# Tuning a two-helix minibinder against cAMP-dependent protein kinase

The binder covers a broad surface of cAMP-dependent protein kinase. One side is a helix near the start of the target chain, with exposed hydrophobic residues followed by acidic ones. The other is a cluster of short helices and loops rich in aromatic and aliphatic side chains.

Target sequence: MAATFVANHLLSTIDEEFQEPAPLLTKAVQSAPTAATAVESPAPPLLSTPAGAESTPVVSQPAIRAGNFTNGSIRGYSLQDFELLETLGTGTFGRVYLCRYVGSEQYYAMKVLKKAEVVRLKQVEHINSEKDILSQLNHPFIVNLFCTFQDEKCVYMLLEYVCGGELFSHLRRAGRFSNDMTKFYAAEIVSAIEFMHARNIIYRDLKPENLLLDSKGHVKIADFGFAKKVDDRTWTLCGTPEYLAPEIIQSKGHGKAVDWWALGILIYEMLAGYPPFYDENPFGIYEKILAGKIAFPSNFDVNAKDLIKRLLTADRTKRLGNLKGGAEDVKQHKWFKNVNWVALVHKQIRAPIIPTIRHPGDTSNFGRMRRCNIWRPGF

Starting binder, 64 residues: SRRLRRMAKREMKKYARALEKALIRKERELGPGNPEKFLRIIELYVHLFYQQLEYYRQILAANQ

Folding the sequences together gives this model.
């Protein structure tokens, strides 16, 4: 029928697009070896000091401070300065490990990236961008990057260990959050978005899975793999379909406004326990996003409903957060009326969930449960 | 890059099959009285398909 005719045409297009090259008999081989593509990081080498630890192999050492990269200096840390422990998560290009600074009880997260995969998929610029962006960001609700280093096979990013686990796990366990709980997390996230946007950084991957809780229950935004400076024109279509703004789906080019759309999705999901645009089929999700019809459960808070509608405005020139007032328009919305934004940023407001932490290296808050997304292409 | 090309082909075929299933469902929901609306949905889904294909084109070109 019409659907099958369209699909067969597209399948034929795929076969033509990805046809293997004909065997080479006498012609010059046009080769682009993955390892020899000459895609190099423009950043300076990360290992500018002698191998091994500097003159600080002391058993009890101070914590590695955030901002080791703010002065443009590269510290002389190497893999042997750390004991790799449990895997905290896995990705396409490597793993995130819990690690401990040797001779101490100081725990960190170590993101390990294989150079062969990074070079093969032209991810060098994205990894250096993540490093550069995170090294510039010092905010209470954004994960800290302490240092990076490399060896012959891998690049290593030493990150703050945020032991309370993903907000996603806490949300799924609770079913949904109360209005006051949601307001607390949303306010912390608004503060972080304001900070990033003031520096022309777009996060682009806001979702419960990327929000960690620290030991006192405060939010830490993690995973800056899709974060970019505003001057970038092209973005990767990879992400969670439920959180994509209409302009991303429509290929209209995008900016800061996509983070405000994703905030609207997030607030709805926290209050309802499920996202506002859902379908088992990703094309069904996209159609619902573009249709823009939001169904609210009964007894949904009136001010939250108004805020969500203003954030989930398809025309980005009319979207709350993307108007003349920027983030301040969001902070001044009635739903946030009683939020003390100064006290919030200083972590002076008690968090609604205090994660159970039995010891500093406890990983019990990191589950294996993930949002299923069969439409996420690999890198 | 041969491994990457094979992976991209598999993912795009899954995407095309998901597109077909979504169109079949939408045609059933709309019925025969909405041919112009169904055509616009076909155009949208085909656009999304080519957007995803272009993503893989860029990745493969970068690895040649």
């Amino acid at each position: 029928m019409a659907a099958t005719f369209v699909a067969n045409h597209l399948l034929s297009t795929i076969d033509e697009e990805f046809q293997e090259p004909a065997p080479l008999l006498t012609k010059a081989v046009q080769s682009a070896p993955t390892a020899a593509t000459a895609v190099e990081s423009p950043a300076p080498p990360l290992l500018s000091t002698p191998a091994g630890a500097e003159s600080t192999p002391v058993v009890s050492q101070p914590a590695i401070r955030a901002g080791n990269f703010t002065n443009g200096s590269i510290r002389g840390y190497s893999l042997q300065d750390f004991e790799l422990l449990e895997t905290l998560g896995t990705g396409t290009f490597g793993r995130v490990y819990l690690c401990r600074y040797v001779g101490s009880e100081q725990y960190y997260a170590m993101k390990v990236l294989k150079k062969a995969e990074v070079v093969r998929l032209k991810q060098v610029e994205h990894i250096n961008s993540e490093k550069d962006i995170l090294s510039q960001l010092n905010h209470p609700f954004i994960v800290n990057l302490f240092c990076t280093f490399q060896d012959e096979k891998c690049v290593y990013m030493l990150l703050e260990y945020v032991c309370g686990g993903e907000l996603f796990s806490h949300l799924r366990r609770a079913g949904r959050f109360s209005n006051d709980m949601t307001k607390f997390y949303a306010a912390e996230i608004v503060s972080a978005i304001e900070f990033m946007h003031a520096r022309n950084i777009i996060y682009r991957d806001l979702k419960p899975e990327n929000l960690l809780l620290d030991s006192k229950g405060h939010v830490k935004i993690a995973d800056f793999g899709f974060a970019k400076k505003v001057d970038d024109r092209t973005w990767t279509l990879c992400g969670t379909p439920e959180y994509l703004a209409p302009e991303i789906i429509q290929s209209k080019g995008h900016g800061k406004a996509v983070d405000w759309w994703a905030l609207g999705i997030l607030i709805y999901e926290m209050l309802a326990g499920y996202p506002p645009f859902y379908d088992e089929n990703p094309f069904g999700i996209y159609e619902k996003i573009l249709a823009g019809k939001i169904a609210f459960p009964s007894n949904f808070d009136v001010n939250a409903k108004d805020l969500i509608k203003r954030l989930l405005t398809a025309d980005r020139t009319k979207r709350l957060g993307n108007l003349k007032g920027g983030a301040e328009d969001v902070k001044q919305h009635k739903w946030f009326k009683n939020v003390n934004w100064v006290a919030l940023v200083h972590k002076q407001i008690r968090a609604p969930i205090i994660p159970t932490i039995r010891h500093p290296g406890d990983t019990s808050n990191f589950g294996r449960m993930r949002r299923c997304n069969i439409w996420r292409p690999g890198f | 890059s041969r491994r990457l090309r094979r992976m991209a082909k598999r993912e795009m075929k899954k995407y095309a099959r998901a597109l077909e299933k979504a169109l079949i469902r939408k045609e059933r929901e709309l019925g025969p009285g909405n041919p112009e609306k169904f055509l616009r949905i076909i155009e949208l889904y085909v656009h999304l398909f080519y957007q995803q294909l272009e993503y893989y084109r860029q990745i493969l070109a970068a690895n040649q």

Every structure and binding effect here comes from computation, not measurement. Each trial edits the baseline, the best binder so far, and is compared with it.

Trial 1. The L44->F, L48->M, F49->L variant should bind less tightly than the baseline. All three edits sit in the binder's second helix. F44 reaches beyond the target's L290 to I249, Y286 and E287, while M48 keeps leucine's partners. The smaller L49 holds the target's L10 but loses I14, a possible cost that cannot be separated from the other edits.

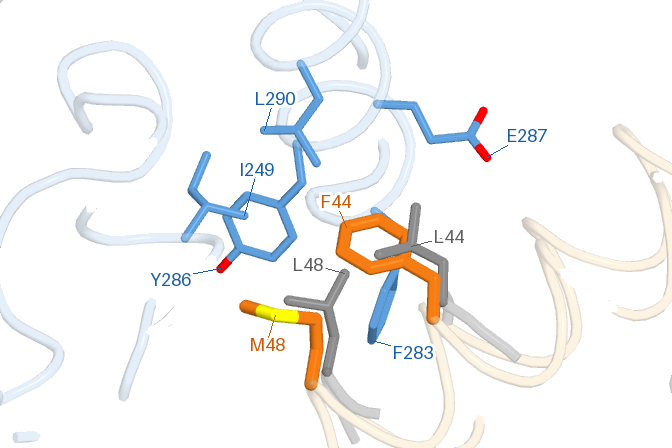
Binder edits L48->M and L44->F beside the target's I249, F283, Y286, E287 and L290, with old side chains gray, new ones orange and target residues blue. The close-ups each come from a single predicted structure, whose polar contacts are dashed; the text counts only contacts that most of the models share.

Trial 2. With K9->R, H47->R and L53->Q, binding probably deteriorates sharply. The variant has no reliable placement, so only the old contacts offer clues. K9, in the first helix, pairs with the target's D15. In the second, H47 grazes the target and L53 lies against its E17 and F18. Putting polar glutamine beside that ring may contribute.

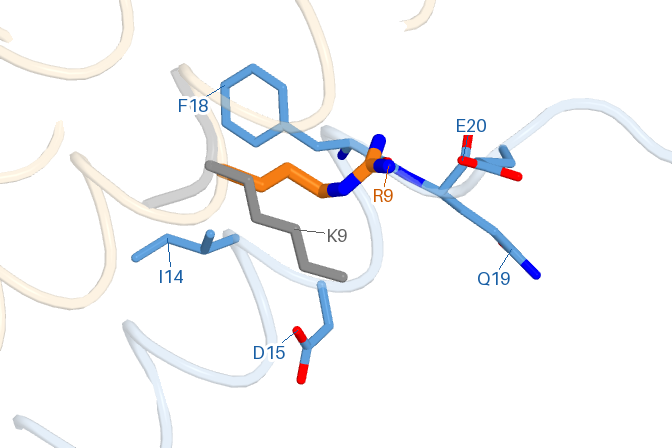
K9->R near the target's D15 and F18, with the variant laid onto the earlier pose.

Trial 3. If the binder takes on S1->G, R5->A and L19->I, its engagement will likely be impaired. Position 1 has no steady contact either way. In the first helix, A5 nearly loses the target's F18, which arginine's long chain covered, while I19 still meets L10 and F283. The pose shifts, and no single edit can be blamed.

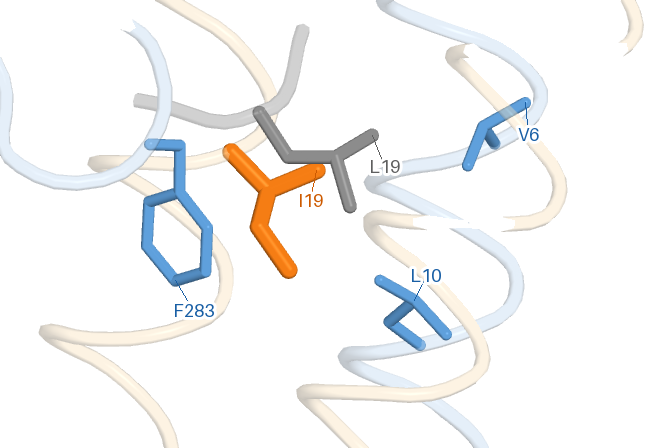
L19->I among the target's V6, L10 and F283.

Trial 4. Binding under Y15->M and Q52->H is predicted to improve. M15, in the first helix, keeps the target's F283 and W375 and adds P377. In the second, Q52 only brushed the target's L237, whereas H52 rests on L237, P377 and F379. A flexible methionine and a flat ring may fit these nonpolar surfaces better. Both edits enter the baseline.

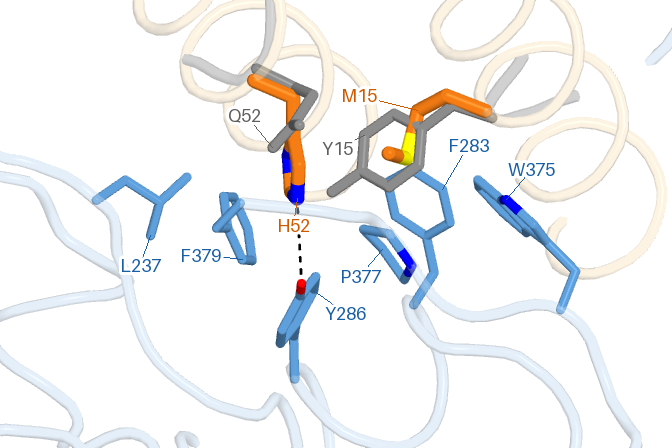
Y15->M and Q52->H with the target's L237, F283, W375, P377 and F379.

Trial 5. Consider L19->V with L48->Y. Predicted affinity falls far below the baseline's, and no trustworthy pose emerges. Both leucines touch the target's F283, with L19 also reaching L10, and L48 reaching I249 and Y286. Valine may be too short for its gap, or tyrosine too bulky for its pocket.

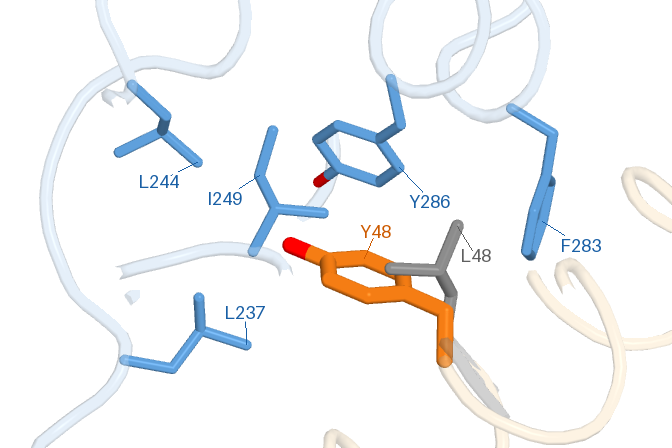
L48->Y near the target's I249, F283 and Y286, with the variant laid onto the earlier pose.

Trial 6. A16->V, in the binder's first helix, is expected to have a roughly neutral influence on binding. Alanine touches only the target's L11, and valine adds A7 and L10. Other contacts slip, including binder M15 on the target's P377, which may offset the gain. The baseline keeps alanine.

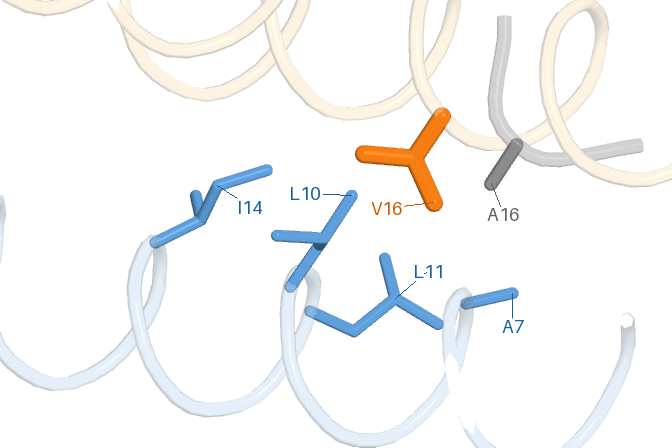
A16->V against the target's A7, L10, L11 and I14.

Trial 7. The E20->G, A22->E, L60->V variant should bind much less tightly. In the first helix, G20 loses glutamate's hydrogen bond to the target's T4 and most of its packing, and glycine tends to weaken helices. E22 brings negative charge near the target's D279 and E287. V60, in the second helix, still touches the target's F18, so the first two edits are the likelier causes.

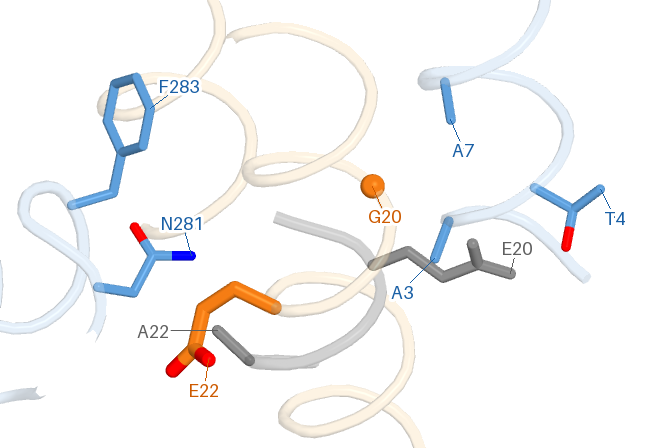
E20->G and A22->E near the target's A3, T4, A7, N281 and F283.

Trial 8. For the A16->V, F38->Y, L48->M variant, binding probably improves. V16 again spans the target's A7, L10 and L11. In the second helix, Y38 skims the target's A2 and A3, and M48 retains I249, F283 and Y286. Binder H47 gains a hydrogen bond to the backbone of the target's I249. Since V16 alone was neutral, the benefit may lie in the other edits or the combination. All three are carried forward.

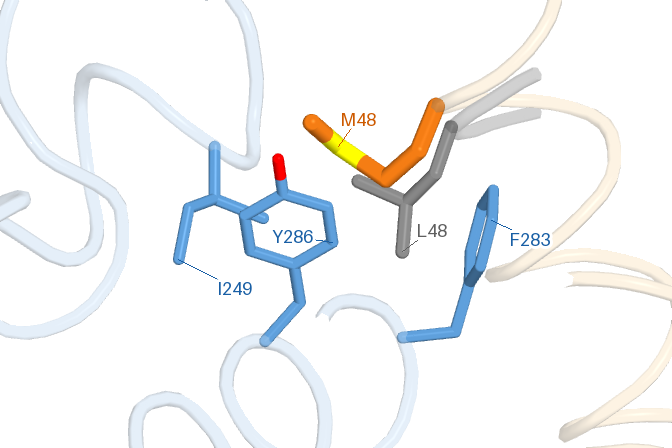
L48->M among the target's I249, F283 and Y286.

Trial 9. If the binder takes on R3->F, L4->F and L53->I, its engagement will likely weaken. At the start of the first helix, F3 gives up a salt bridge to the target's E117, though it also removes a like charge near R120. F4 picks up the target's V119, and I53 keeps E17 and F18. These contacts do not single out a cause.

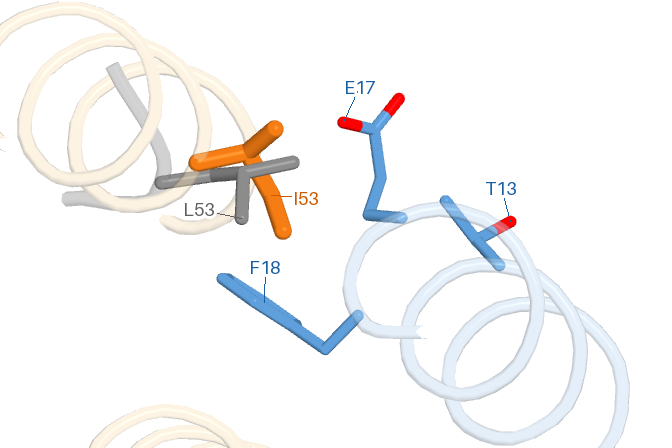
L53->I beside the target's T13, E17 and F18.

Trial 10. Binding under L53->E is predicted to suffer. Glutamate still lies against the target's E17 and F18, but it places an acid beside an acid and offers the ring less nonpolar surface. This lone edit suggests that the second helix is better served by leucine here.

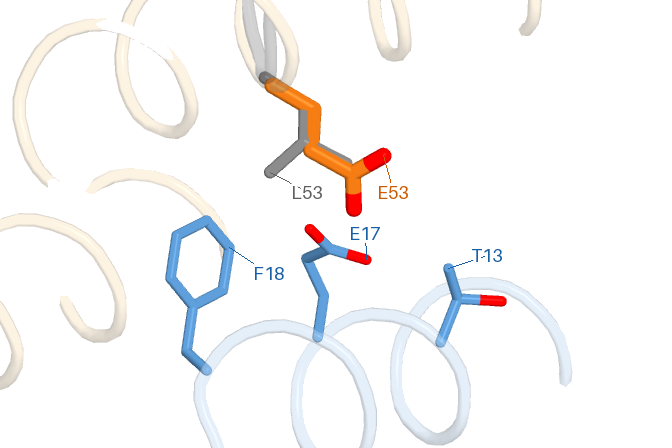
L53->E beside the target's T13, E17 and F18.

Trial 11. Consider K14->L with L44->I. The modelled affinity is lowered. In the first helix, L14 loses lysine's contact with the target's W375. In the second, I44 keeps the target's L290 but trades E287 for I249. The pose shifts and binder H47 loses its backbone hydrogen bond, so the cost may be spread across the interface.

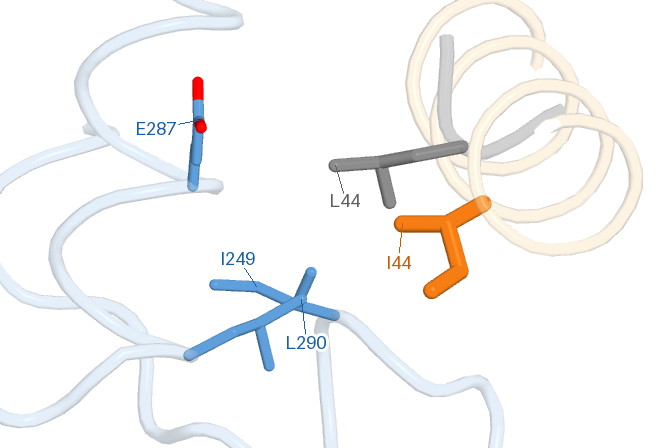
L44->I near the target's I249, E287 and L290.

Trial 12. K21->N, in the first helix, should have little influence on binding. Both side chains only graze the target's N281, so there is probably little to gain or lose. The baseline stays as it is.

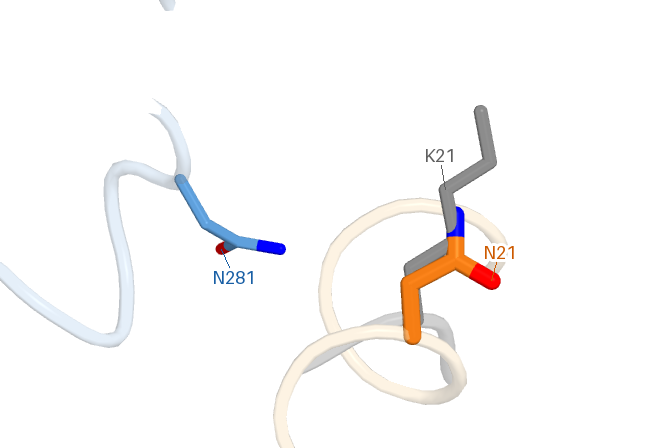
K21->N next to the target's N281.

Trial 13. The R3->A, Y50->N variant should bind about as well as the baseline. A3 drops both the salt bridge to the target's E117 and the like-charge approach to R120. N50, in the second helix, lets go of the target's L10. Neither old side chain appears essential, but the edits are not kept.

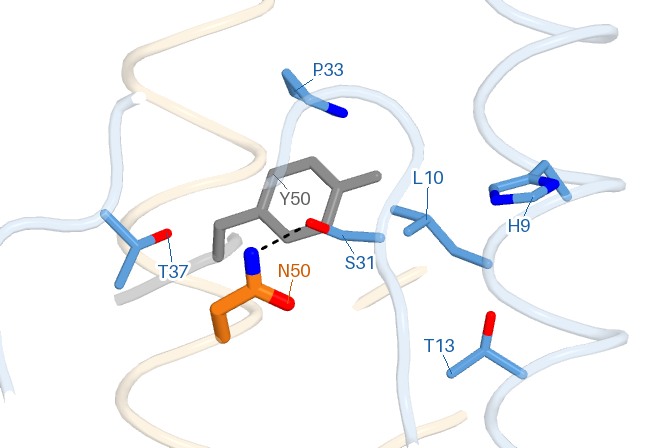
Y50->N near the target's H9, L10 and T13.

Trial 14. With Q51->I, binding probably improves. This second-helix position trades a hydrogen bond to the target's S251 for packing against L237, I249 and Y286, a hydrophobic patch that plausibly suits isoleucine better. The pose shifts, and binder M15 leaves the target's W375 for P282 and Y286. The edit is kept.

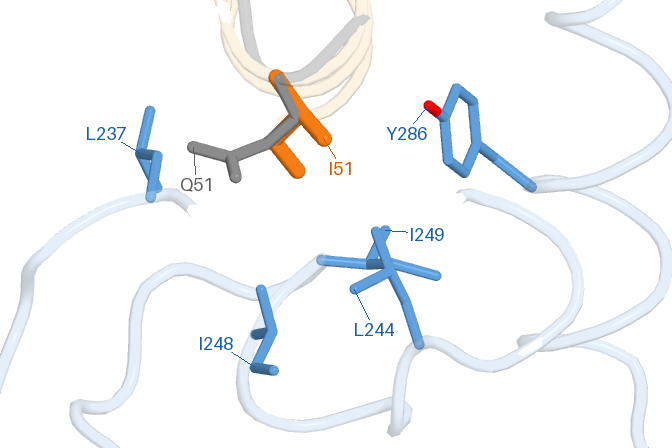
Q51->I among the target's L237, I249 and Y286, with the old binder laid onto the new pose.

The best design carries Y15->M, A16->V, F38->Y, L48->M, Q51->I and Q52->H. It is predicted to bind far better than the starting binder, with a confidently modelled interface.

Final binder: SRRLRRMAKREMKKMVRALEKALIRKERELGPGNPEKYLRIIELYVHMFYIHLEYYRQILAANQ

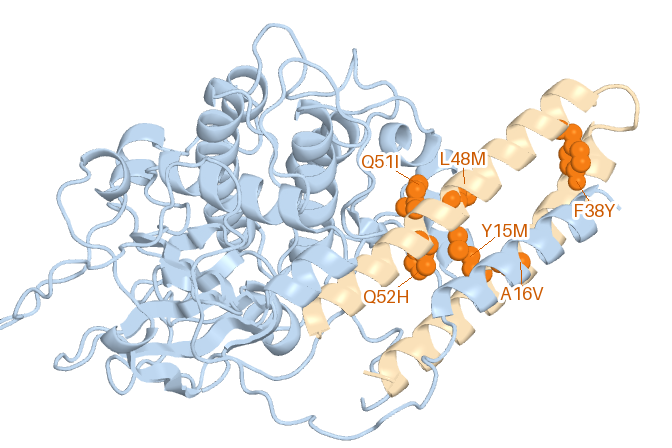
The final complex, with the target pale blue, the binder pale orange and side chains that differ from the start as orange spheres.

The predictions favor a binder that covers two hydrophobic areas. Around the target's L237, I249, F283, Y286 and L290, they favor nonpolar side chains at binder positions 15, 44, 48 and 51, with histidine at 52. Isoleucine at 51 has the clearest support, having helped on its own. Along the target's early helix, binder M12, V16, F49 and L53 cover L10, L11, I14 and F18, while L19 bridges across to F283.

Polar partners complete the modelled interface: binder K9 and K13 pair with the target's D15, R57 with E17, R25 with E287, and E20 with T4. Binder positions 3, 21 and 50 look more forgiving. The predictions argue against an acid at 53. Because they were tried only in groups, glycine at 20, an acid at 22, valine at 19 and tyrosine at 48 are less certain hazards, though each appears in a variant expected to bind far worse.